Antibody Fv design against a RelE/ParE family toxin

The target was a type II toxin-antitoxin system RelE/ParE family toxin from Actinomycetota.

Target sequence: MVRVKIQVLDRVTFRHPELSEEDVVIAVRSVMVDAQRESGAWMAIGLDGRGRNVELLYRVAGDVLVVYHAFTPPTKKFRRELDQLRRQR

Starting Fv, numbered sequentially along each chain: VH: EVQLVQSGAEVKKPGESLKISCKGSGYSSKGVAIGWVRQMPGKGLEWMGIILLSGGYTRYSPSFQGQVTISADKSITTAYLQWSSLKASDTAMYYCARLDFFSIINEFDLWGQGTLVTVSS VL: DIVMTQTPLSSPVTLGQPASISCRSSQSNPGSFGGGQLSWLQQRPGQPPRLLIYEISNRASGVPDRFSGSGAGTDFTLKISRVEAEDVGVYYCMQRSGLIFTFGGGTKVEIK

Computed backbone of the complex, before any changes:
């Protein structure tokens, strides 16, 4: 487990004003399921500050976790890819 | 100073209502949750539920869903645990704990002193 | 539903000797980066619980380096390299998935 600082890219909350920075941070900190793509990017589903399931894409650079995508509710395509990656583990 | 201070011990009879409090100081409510934990006499810890202070969202353990109400007043950084009708089996020590989602610890790193609730005829 | 099983229930230890506490989860512990969100709490007699170890192996602030955590998957261990009188108490593992928390049954450490 890596202790990281969380950076949420401005475009994430700008594109999705229904998700605050607080919501995204809580979702990253309360991940229920995750998997890593071959590219090294992480896929995850977490619970936000309002109890919604949030799909997340992030990458880790040193001690910083950078969230570049967040969306609620998780799409069927995202859940399928995440499930497939977890079976390959 | 960062701390959680719980309301004082309670002696109650079955059927009475009760609301106990957990007041935080030295931190803001943004990105903060308060969890409630029961410890029955001589027994271990049981997670009851959690409340996110900013939005008031709650999540209960299935064992406690419908048995208690967790609420908060974020303007004074205070969470509450409430019973509408106490039972003798509610006799226990009740702890609150803070989780700060913005902290790299991301865990219950601050605990209240506990509130002893005694329910007897 | 996740069940956390701790062993032993009681660990009487000679002062200055090591202690080892096991925690087993009924399911793999989900967490960030494929890891787990598994913590250890210490409860000294008459005191509230205190966070000891978070994310399997990280010591909380003010926790002496004689405490160490390890584990992966479903099996986790808390070790005290040299038990001191102040280490008497009950130790709990705690697993987290999202906003759902589960405690182990506790292990009492006492001086024999």
């Amino acid at each position: 487990m890596v202790r990281v600082k969380i950076q949420v890219l401005d475009r994430v909350t700008f594109r999705h004003p229904e998700l605050s920075e607080e919501d995204v941070v809580i979702a990253v900190r309360s991940v229920m399921v995750d998997a890593q793509r071959e590219s090294g990017a992480w896929m995850a589903i977490g619970l936000d500050g309002r109890g919604r399931n949030v799909e997340l894409l992030y990458r880790v650079a040193g001690d910083v976790l950078v969230v570049y995508h967040a969306f609620t509710p998780p799409t069927k395509k995202f859940r399928r890819e995440l499930d497939q990656l977890r079976r390959q583990r | 100073e960062v701390q959680l201070v719980q309301s004082g011990a309670e002696v109650k009879k079955p059927g009475e209502s009760l609301k106990i409090s957990c007041k935080g100081s030295g931190y803001s409510s943004k990105g903060v949750a308060i969890g409630w934990v029961r410890q029955m006499p001589g027994k271990g810890l049981e997670w009851m539920g959690i409340i996110l202070l900013s939005g008031g969202y709650t999540r209960y353990s299935p064992s406690f869903q419908g048995q208690v109400t967790i609420s908060a007043d974020k303007s004074i950084t205070t969470a509450y645990l409430q019973w509408s009708s106490l039972k003798a089996s509610d006799t226990a020590m009740y702890y609150c704990a803070r989780l700060d989602f913005f902290s790299i610890i991301n865990e219950f790193d601050l605990w209240g002193q506990g509130t002893l609730v005694t329910v007897s005829s | 539903d996740i069940v956390m099983t701790q062993t032993p229930l009681s660990s009487p230890v000679t002062l200055g000797q090591p202690a080892s506490i096991s925690c087993r989860s009924s399911q793999s512990n989900p967490g960030s980066f494929g890891g787990g969100q598994l913590s250890w709490l210490q409860q000294r007699p008459g005191q509230p619980p205190r966070l000891l170890i978070y994310e399997i192996s990280n010591r909380a602030s003010g926790v002496p380096d004689r405490f160490s955590g390890s584990g992966a998957g479903t099996d986790f261990t808390l070790k005290i390299s040299r038990v001191e009188a102040e280490d008497v108490g009950v130790y709990y593992c705690m697993q987290r998935s999202g906003l759902i928390f589960t405690f182990g049954g506790g292990t009492k450490v006492e001086i024999k």

Every structure and outcome here was predicted, and none was measured.

The first variant was L:Leu99→Lys, replacing a leucine that rested against target Leu47 (only binder residues carry H: or L:). Predicted affinity was lower. The lysine hydrogen-bonded to Ser30 and the backbones of Leu47 and Asp48, which probably did not repay the lost hydrophobic contact and the cost of partly burying a charge.

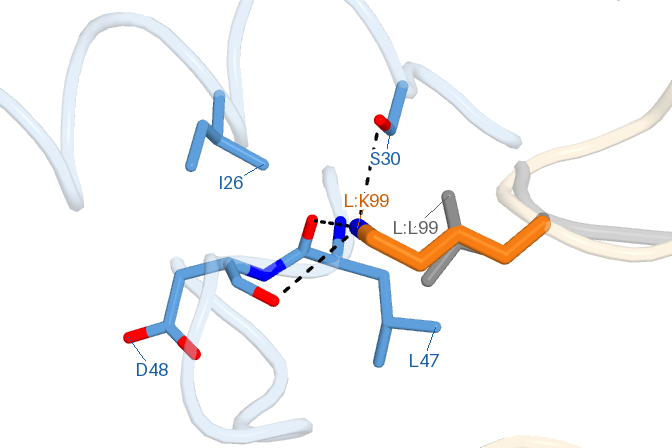
L:Leu99→Lys, with the old side chain gray, the new one orange, and target Ile26, Ser30, Leu47 and Asp48 blue. The close-ups each come from a single predicted structure, whose polar contacts are dashed; the discussion ignores those that don't recur across predictions.

Next came H:Gly31→His + L:Phe33→Ile. The glycine backbone had bonded to Glu22, and the phenylalanine lay against Met1, Val2, Trp42, Tyr58 and Val60. The variant ranked about level with the starting design, which was retained. Histidine leaned on Glu22, while isoleucine met Val4, Val60 and Leu65, perhaps trading one set of hydrophobic contacts for another.

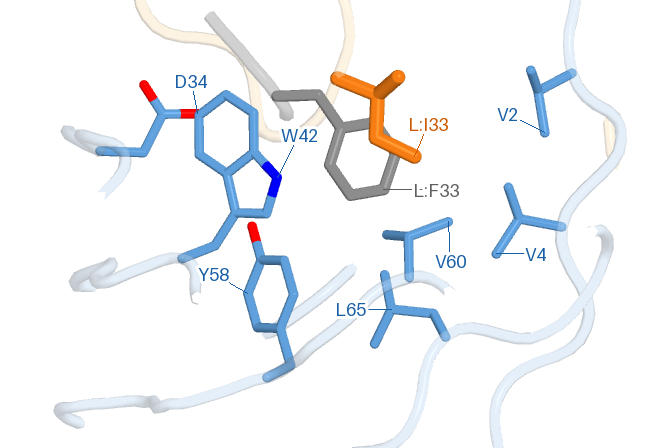
L:Phe33→Ile among target Val4, Trp42, Tyr58, Val60 and Leu65.

H:Tyr57→Phe + L:Ser97→Phe altered a tyrosine lying on Arg50 and Gly51 and a serine that only grazed Met32. The pair brought a predicted gain and became the running best. H:Phe57 kept the tyrosine's contacts, its backbone and that of H:Gly55 bonded to the Gly49 backbone, and L:Phe97 covered Met32. Either a better-seated heavy-chain loop or burial of the methionine could have been responsible.

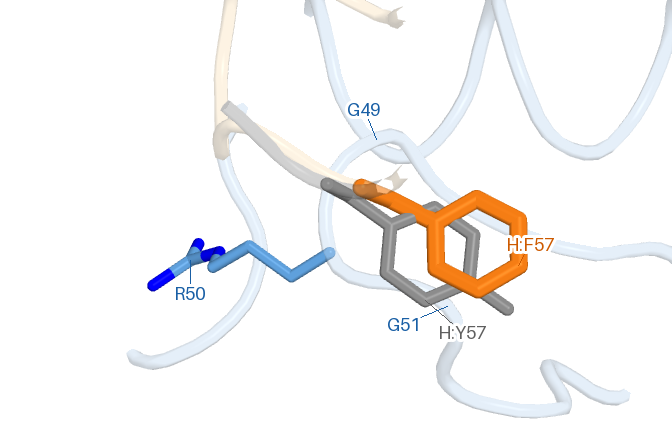
H:Tyr57→Phe beside target Gly49, Arg50 and Gly51.

In H:Ser54→Gly + H:Phe101→Leu, the serine had touched Glu22, and the phenylalanine Ile26 and Arg29. This ranked lower than the running best. Leucine preserved the ring's partners, but glycine made no lasting contact, the pose shifted, and a salt bridge from H:Lys30 to Glu21 disappeared. The hold on this target helix seemed to have loosened.

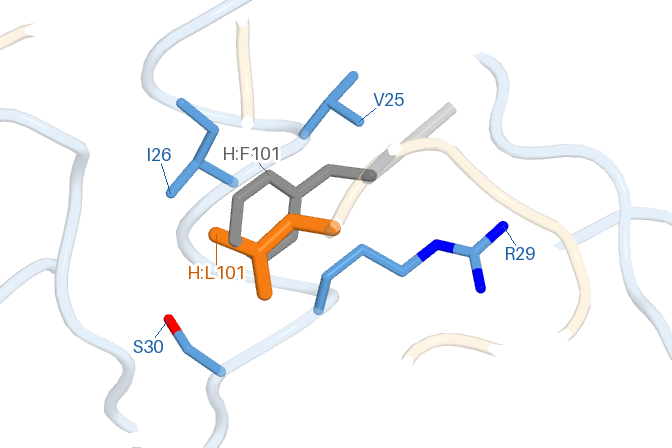
H:Phe101→Leu beside target Val25, Ile26, Arg29 and Ser30.

H:Gly31→Arg + L:Phe33→Met revisited the glycine bonded to Glu22 and the ring now nestled among Val2, Trp42, Tyr58, Val60 and Leu65. The calculation disfavored it. Arginine found no stable partner, and methionine reached Met1, Trp42 and Tyr58 but left the valines and leucine. Either loss might have mattered.

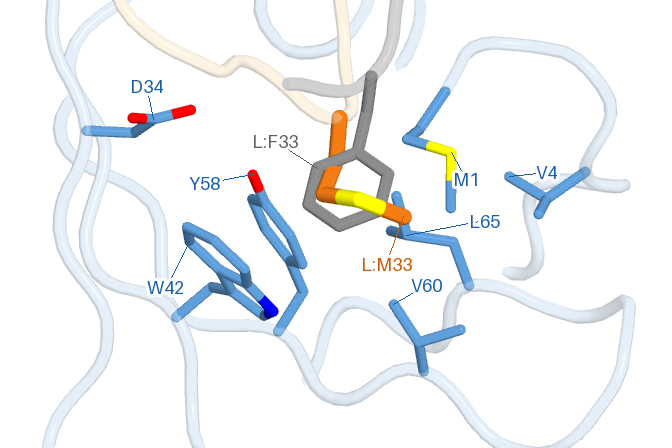
L:Phe33→Met among target Met1, Trp42, Tyr58, Val60 and Leu65.

L:Gly31→Asn added a side chain where glycine had merely brushed Val31, Met32 and Asp34. Predicted affinity was higher, and the change was carried forward. Asparagine hydrogen-bonded to Arg86 and the backbones of Met32 and Asp34, while lying against Val33 and Asp34. A polar group that reached the target backbone probably helped anchor CDR-L1.

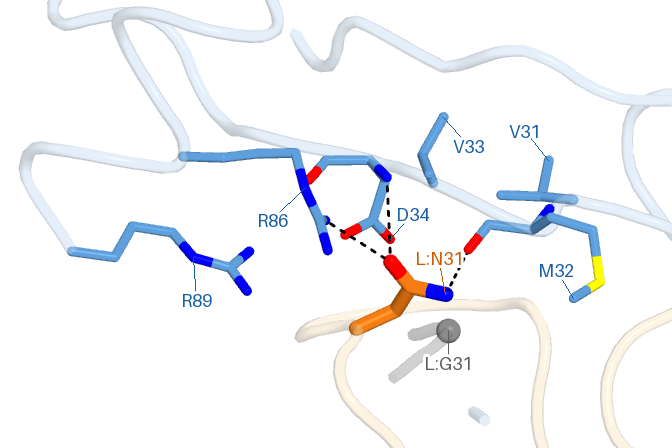
L:Gly31→Asn with target Met32, Val33, Asp34 and Arg86.

H:Leu52→Ile + L:Ser32→Gly replaced a leucine touching Gly49 and a serine that contacted Trp42 and bonded to Asp34 and Arg89. It ranked higher and became the running best. Isoleucine reached Ile26 as well as Gly49, whereas glycine kept only the backbone bond to Asp34. The added hydrophobic contact or glycine's conformational freedom may have helped.

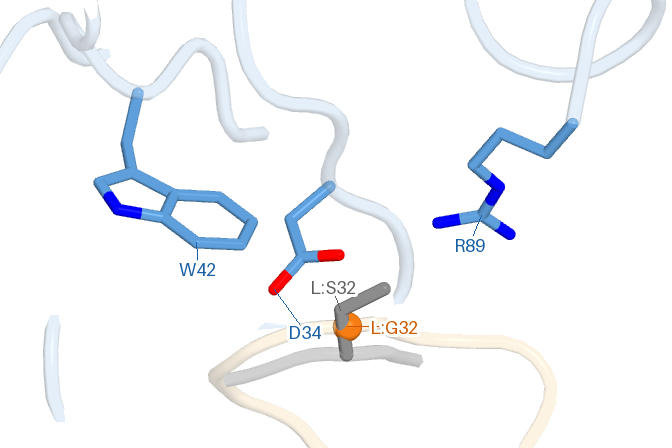
L:Ser32→Gly near target Asp34, Trp42 and Arg89.

H:Ser103→Ile + L:Asn31→His changed a serine whose backbone bonded to Arg29 and the asparagine attached to the Met32–Asp34 strand. The result was a poorer predicted binder. Isoleucine scarcely reached Arg29, histidine only skimmed Asp34, and neighboring CDR-L1 backbone bonds were lost. One or both larger side chains probably fitted badly.

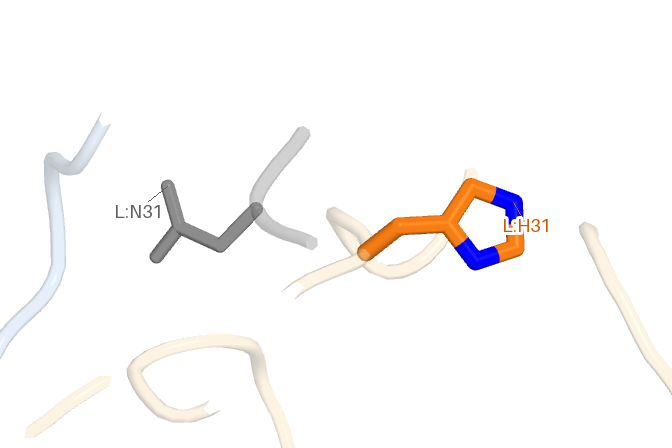
L:Asn31→His, with the old binder overlaid on the new pose and no target residue near enough to draw.

H:Ile104→Asp + L:Asn31→Gln lengthened that same strand-binding amide and replaced an isoleucine resting on Val4. A predicted loss followed. Aspartate lay against Arg3, and the glutamine side chain turned toward Trp42 and Arg89, giving up the bonds to the strand backbone. Losing that anchor or the Val4 contact could have explained it.

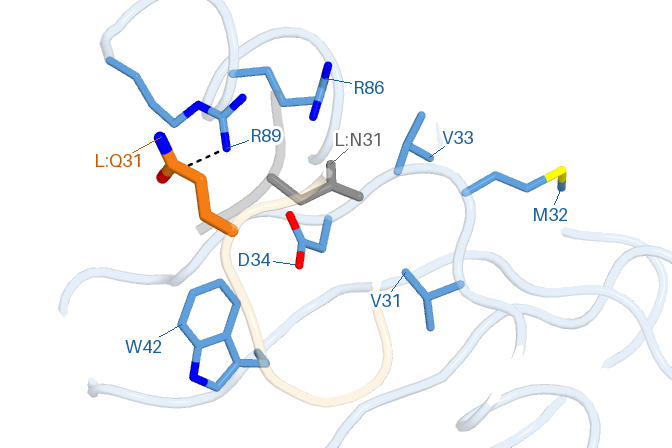
L:Asn31→Gln with target Met32, Asp34, Trp42, Arg86 and Arg89.

H:Gly55→Asp + L:Gly32→Ser replaced a glycine at the fringe of Gly49 and Arg50 and another whose backbone bonded to Asp34. Predicted affinity was far lower. The restored serine touched Trp42 and added a bond to Asp34, but the aspartate sat near target Asp23. CDR-H2 also lost the contacts of H:Ile52 with Ile26, H:Gly56 with Gly49 and H:Phe57 with Leu47. Charge repulsion and a displaced loop were plausible causes, though the serine may have contributed.

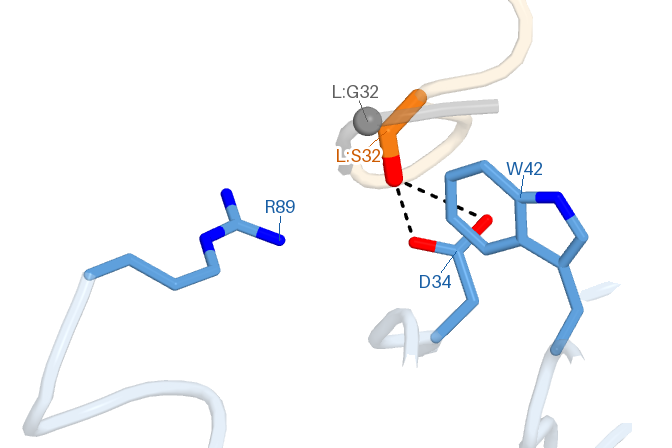
L:Gly32→Ser near target Asp34, Trp42 and Arg89.

H:Gly55→Ser changed only the glycine bordering Gly49 and Arg50. It ranked lower. Serine bonded to the Gly49 backbone, yet the same CDR-H2 contacts vanished, suggesting that even a small neutral side chain unseated the loop.

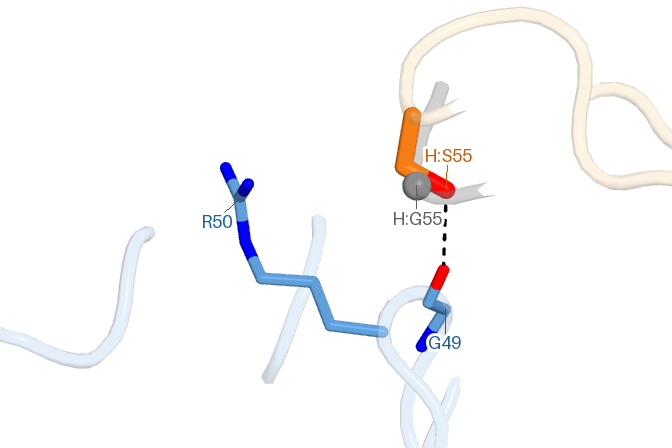
H:Gly55→Ser beside target Gly49 and Arg50.

In H:Ile52→Leu + H:Phe102→Tyr, the isoleucine had touched Ile26 and Gly49, and the phenylalanine Glu22 and Val25. Predicted affinity was essentially unchanged, and the running best stood. Leucine let go of Ile26, while tyrosine kept the ring's contacts and hydrogen-bonded to Glu21. The two effects may have cancelled.

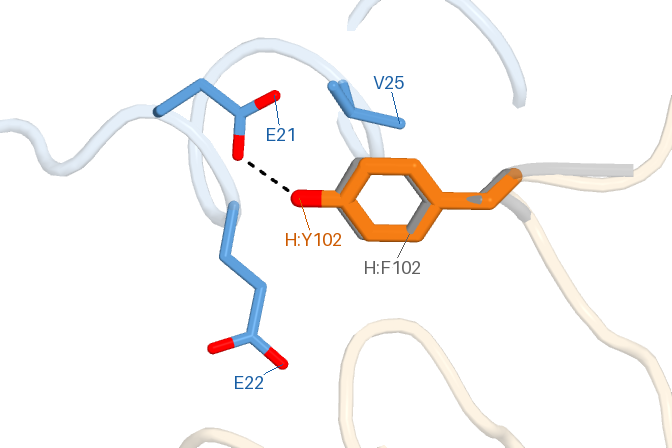
H:Phe102→Tyr against target Glu21, Glu22 and Val25.

H:Gly55→Lys + L:Phe33→Pro altered the glycine near Gly49 and Arg50 and the ring in the hydrophobic patch around Trp42. The calculation strongly disfavored the pair. Lysine formed a salt bridge with Asp23, but CDR-H2 shed the same contacts as with aspartate and serine. Proline kept much of the patch but lost Val2 and, lacking an amide hydrogen, the backbone bond to Asp34. Both loops may have suffered.

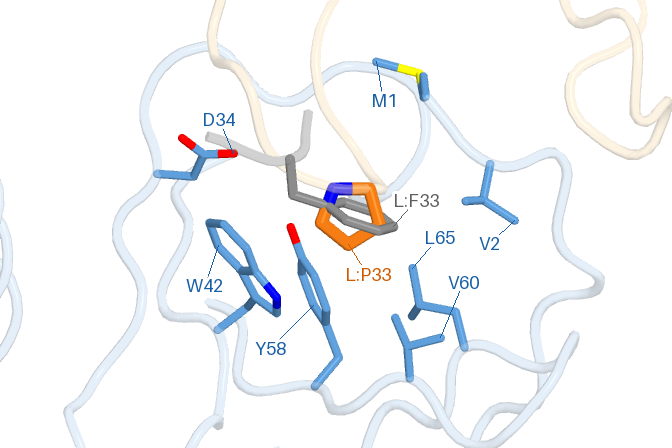
L:Phe33→Pro among target Val2, Asp34, Trp42, Tyr58, Val60 and Leu65.

L:Asn31→Arg exchanged the asparagine bonded to Met32, Asp34 and Arg86. It was a comparable predicted binder, and asparagine stayed. Arginine made a salt bridge with Asp34 and bonded to the backbones of Val28 and Val31, apparently providing an alternative anchor.

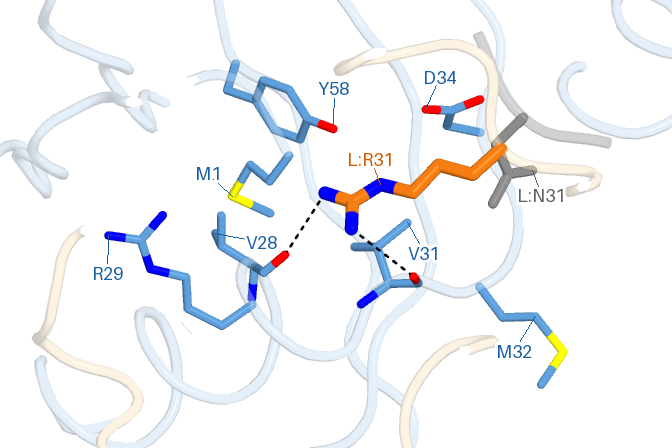
L:Asn31→Arg with target Val28, Val31, Met32 and Asp34.

H:Ser29→Thr + H:Phe102→Pro changed a serine that hardly met Glu22 and the ring lying on Glu22 and Val25. The ranking was about the same, and neither change was kept. Threonine remained peripheral, while proline held Val25 and bonded to Arg29 through its backbone, suggesting that the ring was dispensable.

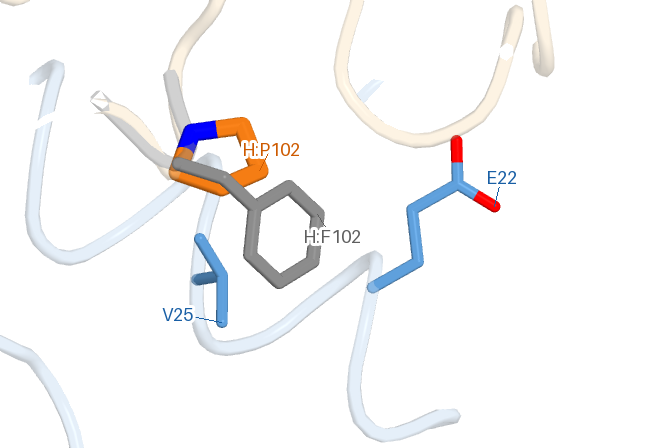
H:Phe102→Pro beside target Glu22 and Val25.

The best design overall carried H:Leu52→Ile + H:Tyr57→Phe + L:Gly31→Asn + L:Ser32→Gly + L:Ser97→Phe. Its predicted affinity was far higher than that of the starting design, and its interface was modelled with confidence.

Final Fv: VH: EVQLVQSGAEVKKPGESLKISCKGSGYSSKGVAIGWVRQMPGKGLEWMGIIILSGGFTRYSPSFQGQVTISADKSITTAYLQWSSLKASDTAMYYCARLDFFSIINEFDLWGQGTLVTVSS VL: DIVMTQTPLSSPVTLGQPASISCRSSQSNPNGFGGGQLSWLQQRPGQPPRLLIYEISNRASGVPDRFSGSGAGTDFTLKISRVEAEDVGVYYCMQRFGLIFTFGGGTKVEIK

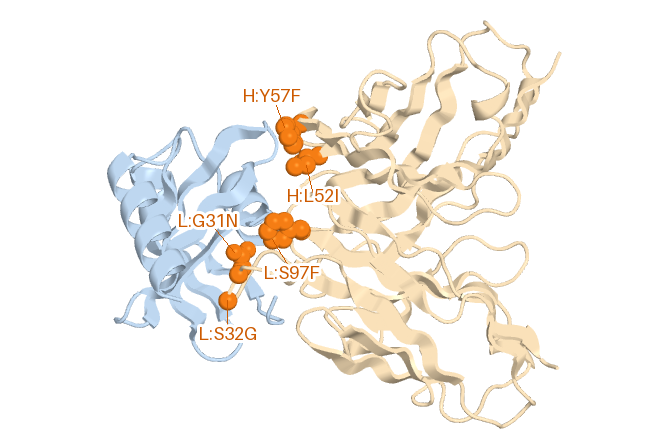
The final complex, with the target pale blue, the binder pale orange, and side chains that differ from the start as orange spheres.

The predictions favored a binder that fastened CDR-L1 to the target's Met32–Asp34 strand and covered the hydrophobic patch around Trp42, Tyr58 and Val60. L:Asn31, the only change to give a predicted gain alone, supplied a polar side chain that reached the target backbone. Arginine served about as well, whereas variants containing histidine or glutamine there ranked lower. L:Phe33 suited the patch; among paired changes, isoleucine was tolerated, while methionine and proline appeared in poorer predicted binders. L:Gly32, and L:Phe97 over Met32, each belonged to a favored pair.

On the heavy chain, the favored arrangement placed hydrophobic H:Ile52 and H:Phe57 against Ile26 and the Gly49 loop, with H:Phe101 and the H:Ser103 backbone holding Arg29. H:Phe102 appeared open to substitution. The calculations argued against adding a side chain at H:Gly55 or replacing L:Leu99 with lysine and, less certainly because the changes were paired, against altering H:Ser54, H:Phe101, H:Ser103 or H:Ile104. A new hydrogen bond or salt bridge often brought no predicted gain when it displaced existing hydrophobic or backbone contacts.